The target is tRNA 2-thiouridine synthesizing protein B from Acinetobacter rudis.

Target sequence: MTSPDKSLYLVQSDYEKTLPILERIETIYSENDSIILMGEAVLHYMNQFLIEKSRIYILESELGLLNEELAPSHIKLLNSSQFADLVLEYNRCITFK

Starting minibinder sequence: MSEEEEEEEFEEMFLSLFSEASPEERRKFMKVFVKLYLSFFIGVDPGEVDLDVKELFPDFNEEDDEEALKKKFKEAKEKIKKKVLGQ

Backbone model:
Amino acid sequence: MTSPDKSLYLVQSDYEKTLPILERIETIYSENDSIILMGEAVLHYMNQFLIEKSRIYILESELGLLNEELAPSHIKLLNSSQFADLVLEYNRCITFK
Amino acid sequence: MSEEEEEEEFEEMFLSLFSEASPEERRKFMKVFVKLYLSFFIGVDPGEVDLDVKELFPDFNEEDDEEALKKKFKEAKEKIKKKVLGQ
């Protein structure tokens, strides 16, 4: 049995668009999927859908947007190399703007 | 906002990542660029396309400045469109 496909969601949307996008992702999200929040979408890091997930990522360079000294426990930080490795791990990448 | 402006913003993000990357990391980022460009701008599953990164980026130079890299990204985009869309 081959492993099920898994998806990486890259959310680069404006702040106002991000909530509907997360709601759309919630309807198709499976347990092995991962989400990267980028740009203004980072400001949604405490969304209730995301808090209970283990594969939620933010770029280390954007940590200052969180208005906290440390990322919350559900958020994993990526440097540039880790970002590239994560993207290459997934067969399917879906971008939201 | 036009799709051309979105492609330019995407390219500028990658140029920023490249400028901070080591030479080994730059080769990895070329693979990432191709993968994300296919999925986001072409709309094709990267796993369904047989593209060789070496063919898309034949001459990588550690001394390439930002303008040279931008030209190489533009050339790679045109090669991708030609192979995948027949354009």
């Amino acid at each position: 049995m081959t492993s099920p496909d898994k998806s990486l969601y890259l959310v680069q949307s404006d702040y106002e668009k991000t909530l509907p996008i997360l709601e759309r992702i919630e309807t198709i999200y499976s347990e092995n999927d991962s989400i990267i929040l980028m740009g203004e979408a980072v400001l949604h890091y405490m969304n209730q859908f995301l808090i209970e997930k283990s594969r939620i990522y933010i770029l280390e360079s954007e940590l200052g947007l969180l208005n906290e000294e440390l990322a919350p426990s559900h958020i994993k930080l990526l440097n540039s190399s880790q970002f590239a490795d994560l993207v290459l791990e997934y067969n399917r990448c879906i971008t939201f703007k | 906002m036009s799709e051309e402006e979105e492609e330019e913003e995407f390219e500028e993000m990658f140029l920023s990542l490249f400028s901070e990357a080591s030479p080994e990391e730059r080769r990895k980022f070329m693979k990432v660029f191709v993968k994300l460009y296919l999925s986001f701008f072409i709309g094709v599953d990267p796993g369904e396309v047989d593209l060789d990164v070496k063919e898309l980026f034949p001459d990588f130079n550690e001394e390439d400045d930002e303008e040279a890299l931008k030209k190489k990204f533009k050339e790679a985009k045109e090669k991708i469109k030609k192979k995948v869309l027949g354009q």

Every structure and binding effect described here is a computational prediction, not a measurement.

## Round 1: positions 1 and 13

What are the binder swaps Met1Ser and Met13Phe together predicted to do to affinity for the target?

Prediction: They raise it, and this variant replaces the starting design as the template, the best design so far. Position 1 makes no lasting target contact with either residue. In the first helix, Met13 only grazes the target's Gln12 and Met38, whereas Phe13 nestles against Met38, Leu59 and Phe83. An aromatic ring suits that hydrophobic patch and is the likelier cause, although neither swap is tested alone.

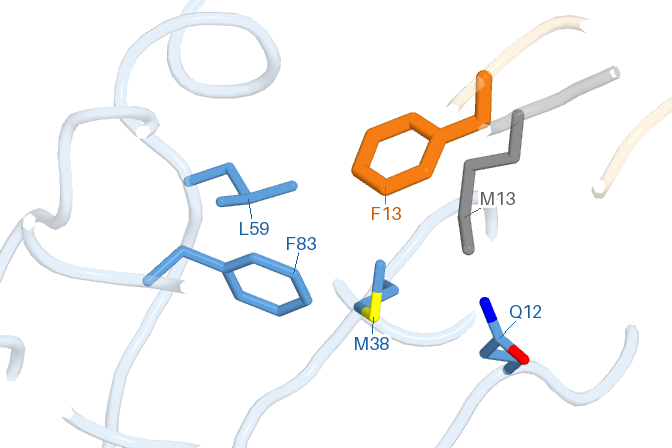
Met13Phe, with the old side chain gray, the new one orange, and target residues Gln12, Met38, Leu59 and Phe83 blue. Dashes in these pictures mark polar contacts in a single prediction; a bond that most other predictions lack is treated as absent in the text.

## Round 2: position 32

Does Val32Phe, in the binder's second helix, weaken or strengthen its modelled grip?

Prediction: Neither, so the template stays. Both side chains touch the target's Ala84 and Val87, but the ring trades Leu88 for Phe83. Nearby, the binder's Lys35 and Phe40 gain contacts, while Phe13, Phe29 and Phe40 lose some. The extra bulk seems to redistribute the packing without improving it.

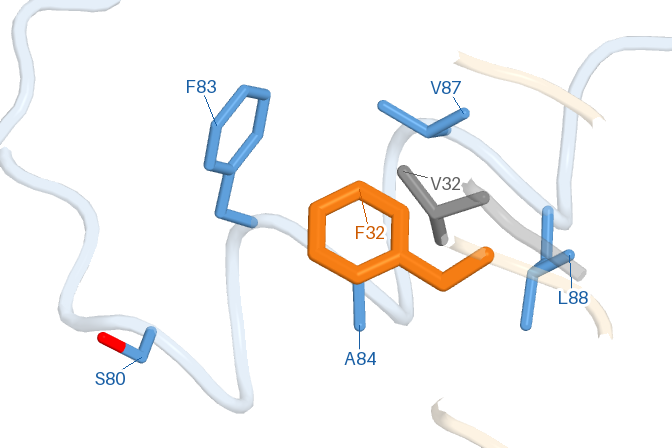
Val32Phe beside target residues Phe83, Ala84, Val87 and Leu88.

## Round 3: positions 32 and 36

Is the version with Val32Thr and Leu36Tyr expected to bind better than the template?

Prediction: No, it is a poorer binder and is dropped. Thr32 keeps the target's Ala84 and Val87 but loses Leu88. Tyr36, one helical turn along, keeps the target's Leu10 and hydrogen-bonds to Gln12, but gives up Val87. Both swaps bring hydroxyl groups to a hydrophobic surface, which may cost more than the new bond repays. Their separate effects are unknown.

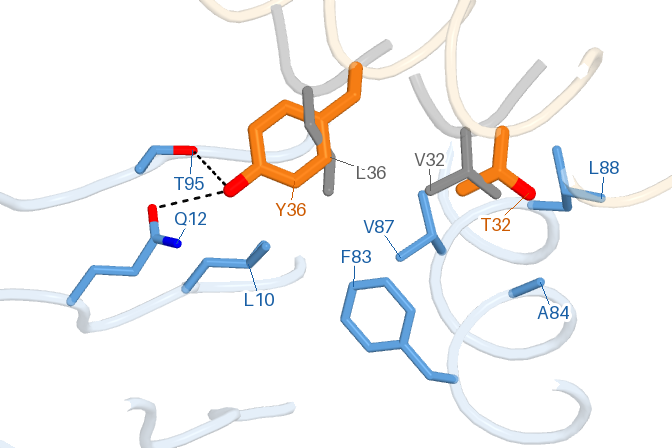
Val32Thr and Leu36Tyr near target residues Leu10, Gln12, Ala84, Val87 and Leu88.

## Round 4: position 45

How does the Asp45Glu variant compare with the template in predicted affinity?

Prediction: It matches closely and is not kept. In a binder loop, Asp45 rests against the target's Arg92, and the longer glutamate forms a salt bridge with it. Meanwhile, the binder's Glu6 loses its bridge to target Lys97, and the binder's Lys28 leaves Ala84 and Leu88. Gains and losses may cancel.

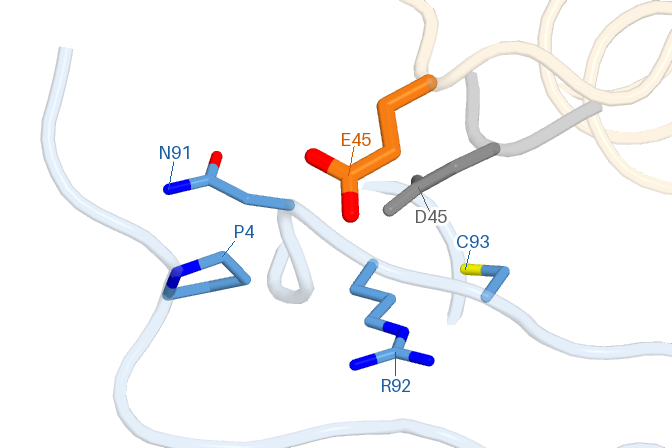
Asp45Glu beside the target's Arg92.

## Round 5: position 32

What does Val32Ser do to the binder's computed affinity?

Prediction: It lowers it, so valine stays. Val32 lies against the target's Ala84, Val87 and Leu88, while serine falls short of Leu88. Phenylalanine also loses that contact without penalty, so the likelier problem is that small, polar serine covers this hydrophobic patch poorly.

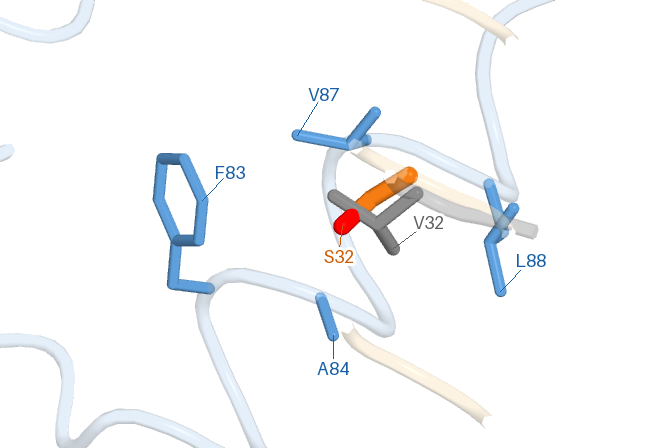
Val32Ser facing target residues Ala84, Val87 and Leu88.

## Round 6: position 35

Does Lys35Arg loosen or tighten the predicted grip?

Prediction: Neither, and lysine is retained. From the second helix, Lys35 hydrogen-bonds to the target's backbone at Val87 and Tyr90 and touches Cys93. Arginine bonds to the backbone at Tyr90 and Asn91 instead. Both are long, positively charged donors suited to backbone carbonyls, which may explain the even trade.

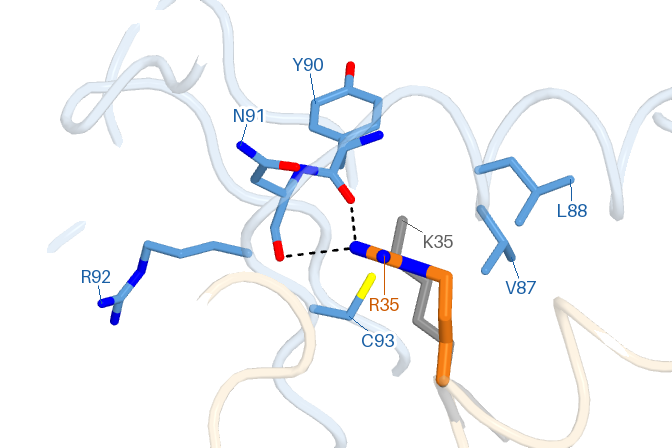
Lys35Arg near target residues Val87, Tyr90, Asn91 and Cys93.

## Round 7: position 6

Is the Glu6Lys version predicted to be a better binder than the template?

Prediction: No, they are on par, and the template stands. Glu6, in the binder's first helix, forms a salt bridge with the target's Lys97. Lysine still touches that residue but cannot pair with its charge. Since even a charge reversal is tolerated, this bridge appears to contribute little.

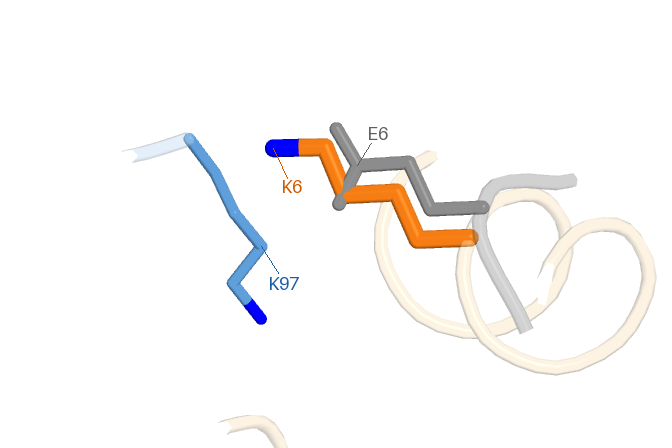
Glu6Lys beside the target's Lys97.

## Round 8: position 36

How does Leu36Phe compare with the template in modelled affinity?

Prediction: It falls short and is discarded. The ring keeps leucine's contacts with the target's Leu10 and Val87 and adds Phe83. However, the binder's Phe13 loses target Leu59, and the Glu6 salt bridge disappears. The rigid ring may fit this space less well and disturb neighboring packing.

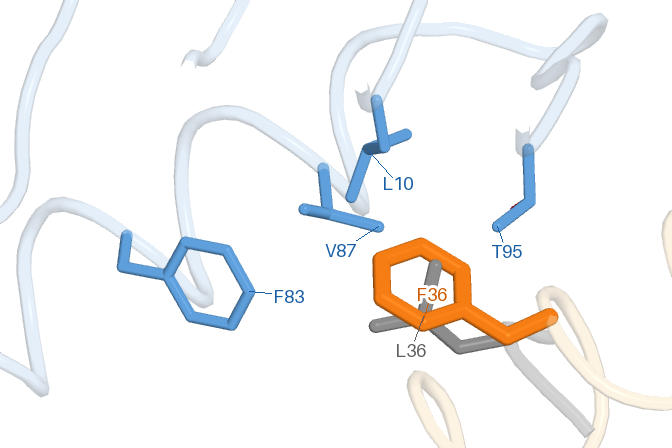
Leu36Phe among target residues Leu10, Phe83 and Val87.

## Round 9: position 39

What is Ser39Asp expected to do to affinity?

Prediction: Nothing meaningful, so the template is unchanged. Ser39, in the binder's second helix, hydrogen-bonds to the backbone of Cys93 in a target strand. Aspartate bonds instead to the backbone and side chain of Thr95, and the binder's Glu6 loses its salt bridge. One polar attachment to the strand apparently substitutes for another.

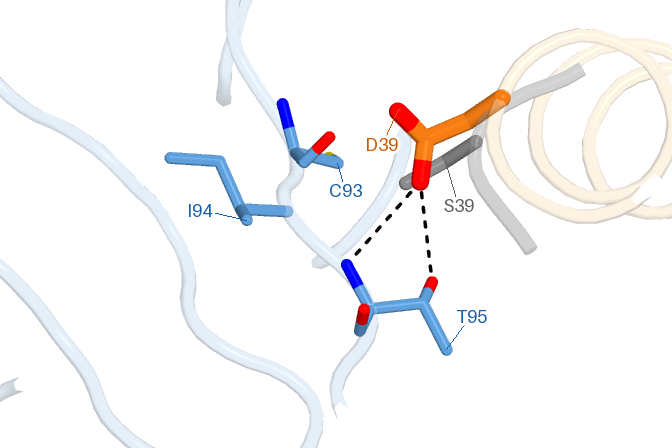
Ser39Asp alongside target residues Cys93 and Thr95.

## Round 10: position 40

Does Phe40Arg weaken or strengthen the computed grip?

Prediction: It strengthens it greatly, and this variant becomes the template. Phe40, also in the second helix, lies against the target's Thr95 and Lys97. Arginine keeps the Thr95 contact and adds a hydrogen bond to Gln12, although its positive charge sits near that of Lys97. These polar surroundings plausibly suit a hydrogen-bonding side chain better than a hydrophobic ring.

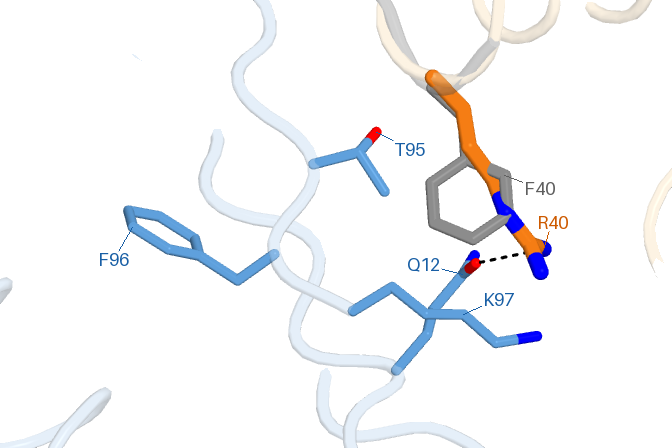
Phe40Arg near target residues Gln12, Thr95 and Lys97.

## Round 11: position 40

Is the Arg40Met version expected to bind better than the template?

Prediction: No, it is poorer, and arginine stays. Methionine still touches the target's Thr95 and removes the like-charge pairing with Lys97, but the Gln12 bond is gone. The binder's Ser39 also loses the hydrogen bonds it makes to Thr95 in this template, and its Asp45 leaves Arg92. A long side chain without a polar tip seems insufficient.

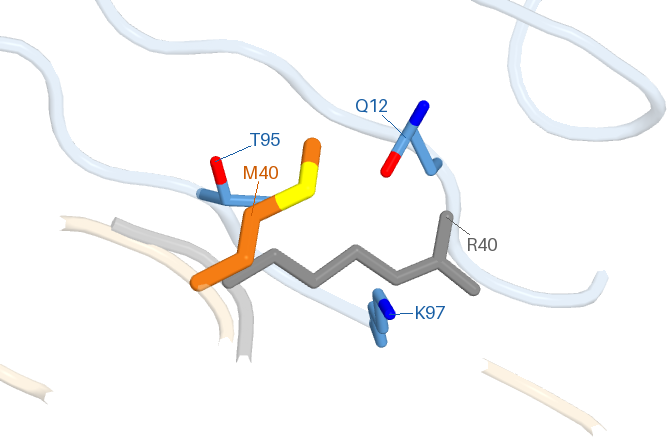
Arg40Met near target residues Gln12, Thr95 and Lys97.

## Round 12: position 40

How does Arg40Thr compare with the template in predicted affinity?

Prediction: It matches closely, without displacing the template. Threonine gives up the bond to the target's Gln12, but hydrogen-bonds to Thr95 and touches both Thr95 and Lys97. The binder's Ser39 loses its bonds to the target backbone. The tie suggests that hydrogen bonding from position 40 matters more than length or positive charge.

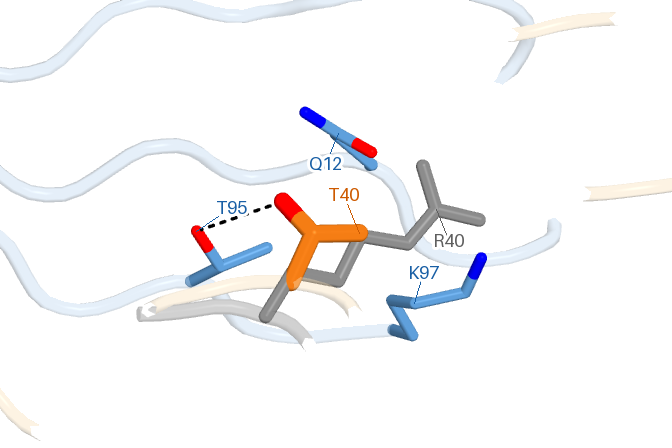
Arg40Thr near target residues Gln12, Thr95 and Lys97.

## Round 13: position 40

What does Arg40Leu do to modelled affinity?

Prediction: It lowers it, and the swap is dropped. Leucine touches the target's Thr95 but cannot bond to Gln12. The binder's Ser39 again loses its Thr95 bonds, and its Leu36 slips off target Phe83. Leucine thus joins methionine and phenylalanine in trailing arginine, consistent with a preference for polar groups here.

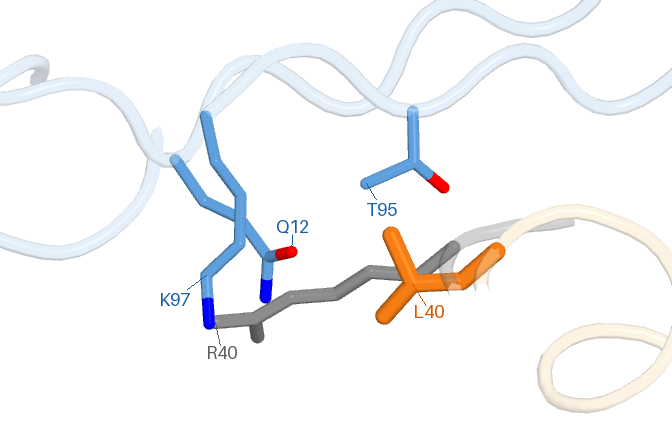
Arg40Leu near target residues Gln12, Thr95 and Lys97.

## Round 14: positions 13 and 36

Do Phe13Tyr and Leu36Glu together weaken or strengthen the predicted grip?

Prediction: They weaken it greatly and are not kept. Phe13 sits against the target's Leu59 and Phe83, while tyrosine only brushes those residues and Met38. Glu36 retains the target's Leu10 but loses Phe83 and Val87, and the binder's Lys35 leaves Cys93. Placing a charge among hydrophobic residues is probably costly, though the tyrosine may share the blame.

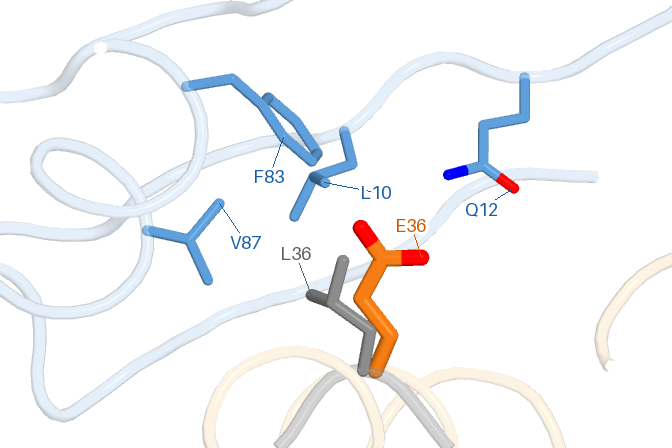
Leu36Glu among target residues Leu10, Phe83 and Val87.

## Round 15: positions 13 and 35

Is the version with Phe13His and Lys35Pro predicted to bind better than the template?

Prediction: No, it is far poorer and is discarded. No reliable bound arrangement emerges, so the new contacts cannot be described. Histidine is more polar than the phenylalanine that meets the target's Leu59 and Phe83. Proline cannot make lysine's hydrogen bonds to the target backbone and tends to disrupt helices. Either swap, or both, could be responsible.

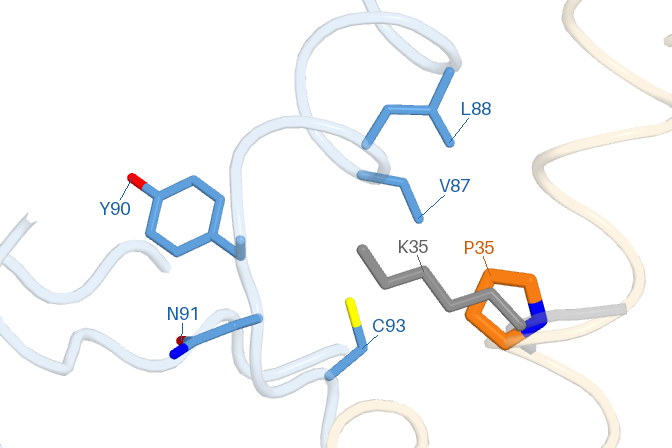
Lys35Pro with target residues Val87, Tyr90 and Cys93.

## Round 16: positions 6 and 35

How does the variant with Glu6Thr and Lys35Gln compare with the template in computed affinity?

Prediction: It falls short, so the template stands. Position 6 only skims the target's Lys97, before and after. Gln35 makes glancing contact with the target's Val87, Leu88 and Tyr90, without lysine's backbone hydrogen bonds. The binder's Glu9 gains a salt bridge to Lys97, but its Ser39 loses the Thr95 bonds. Given the earlier tolerance at position 6, the shorter, neutral glutamine is the likelier cause, though it is not tested alone.

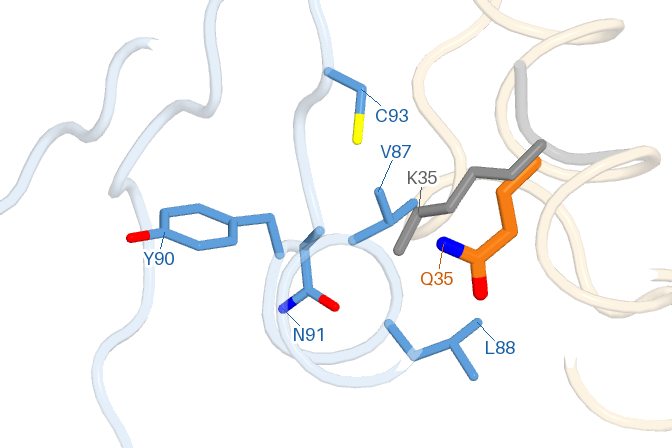
Lys35Gln near target residues Val87, Leu88, Tyr90 and Cys93.

## Round 17: position 39

What is Ser39Glu predicted to do to affinity?

Prediction: It raises it, and this variant becomes the template. Glutamate keeps serine's contact and backbone hydrogen bond with the target's Cys93 but gives up the Thr95 bonds. Around it, the binder's Glu9 forms a salt bridge with target Lys97, Lys35 shifts a backbone bond from Val87 to Asn91 and leaves Cys93, and Leu36 trades Phe83 for Cys93. Glutamate's own contacts do not explain the gain, which may come from this wider resettling.

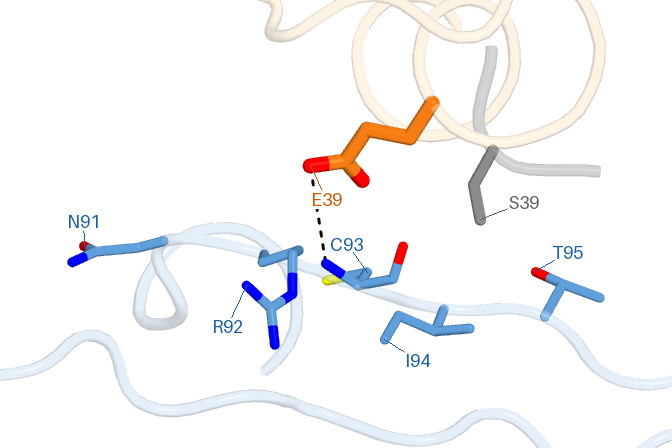
Ser39Glu alongside target residues Asn91, Cys93 and Thr95.

## Round 18: positions 21 and 64

Do Ala21Thr and Asp64Glu together loosen or tighten the modelled grip?

Prediction: They loosen it and are dropped. Both positions lie in binder loops, and neither has lasting contact with the target before or after. The binder's Glu25 even gains a hydrogen bond to target Ser81, so the contacts leave this decline unexplained.

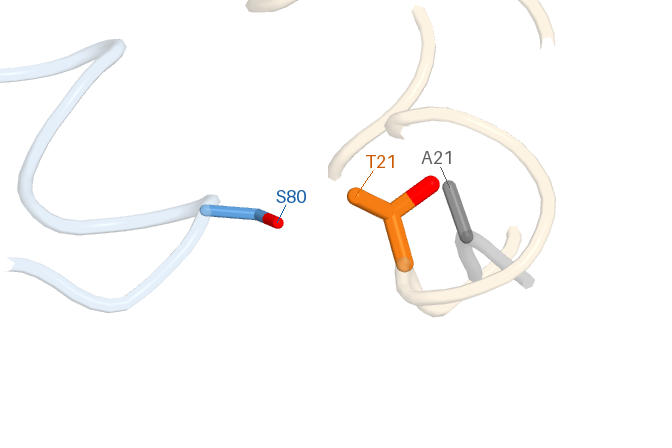
Ala21Thr with the target's Ser80.

## Round 19: position 36

Is Leu36Phe, made on the current template, expected to give a better binder?

Prediction: No, a far poorer one, and leucine stays. The ring keeps the target's Leu10, Val87 and Cys93 and adds Phe83. The binder's Glu25 and Lys35 also gain contacts, but its Lys28 loses target Ala84 and Leu88. As in round 8, the bulkier residue reaches more of the target yet appears to fit less well.

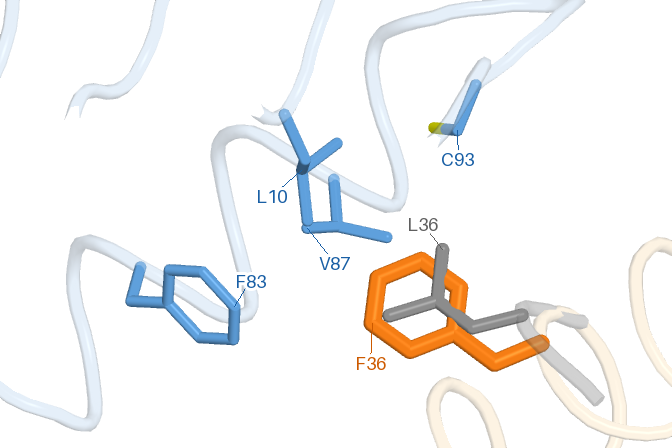
Leu36Phe among target residues Leu10, Phe83, Val87 and Cys93.

## The resulting design

The overall best is the template from round 17, carrying Met1Ser, Met13Phe, Ser39Glu and Phe40Arg. It is predicted to bind far better than the starting design, with a confidently modelled interface.

Final sequence: SSEEEEEEEFEEFFLSLFSEASPEERRKFMKVFVKLYLERFIGVDPGEVDLDVKELFPDFNEEDDEEALKKKFKEAKEKIKKKVLGQ

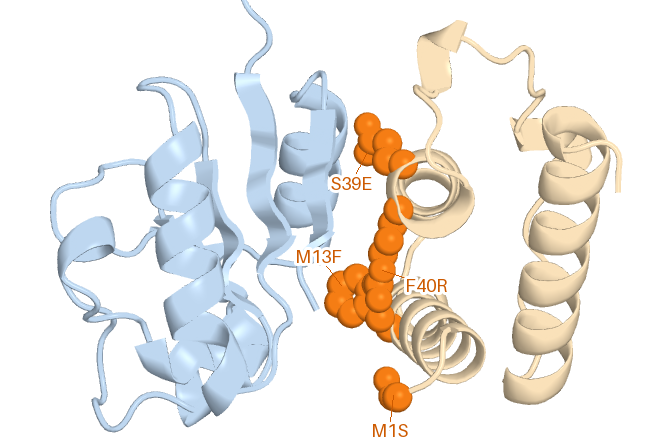
The whole final complex, with the target pale blue, the binder pale orange, and side chains that differ from the start shown as orange spheres.

## What this target wants from a binder

The predictions favor a hydrophobic center. The binder's Phe13 meets the target's Met38, Leu59 and Phe83, Val32 covers Ala84, Val87 and Leu88, and Leu36 fits against Leu10, Val87 and Cys93. Position 32 tolerates phenylalanine, whereas position 36 does best with leucine. The binder's Leu17, Phe29 and Lys31 extend the packing, and its Lys28 and Glu9 form salt bridges with target Asp85 and Lys97, though none of these is varied.

Beside that center, the predictions favor polar side chains: lysine or arginine at binder position 35 to bond with the target backbone around Tyr90, glutamate at 39 against Cys93, and arginine or threonine at 40 beside Thr95. Arg40's bond to target Gln12 is absent from the final model, so that particular pairing may not be essential. The tested swaps at positions 6 and 45 offer no predicted gain.

The predictions argue against serine at binder position 32, phenylalanine at 36 and hydrophobic side chains at 40. With less certainty, because they appear only in paired swaps, they also disfavor tyrosine or histidine at 13, threonine at 32, tyrosine or glutamate at 36, and proline or glutamine at 35.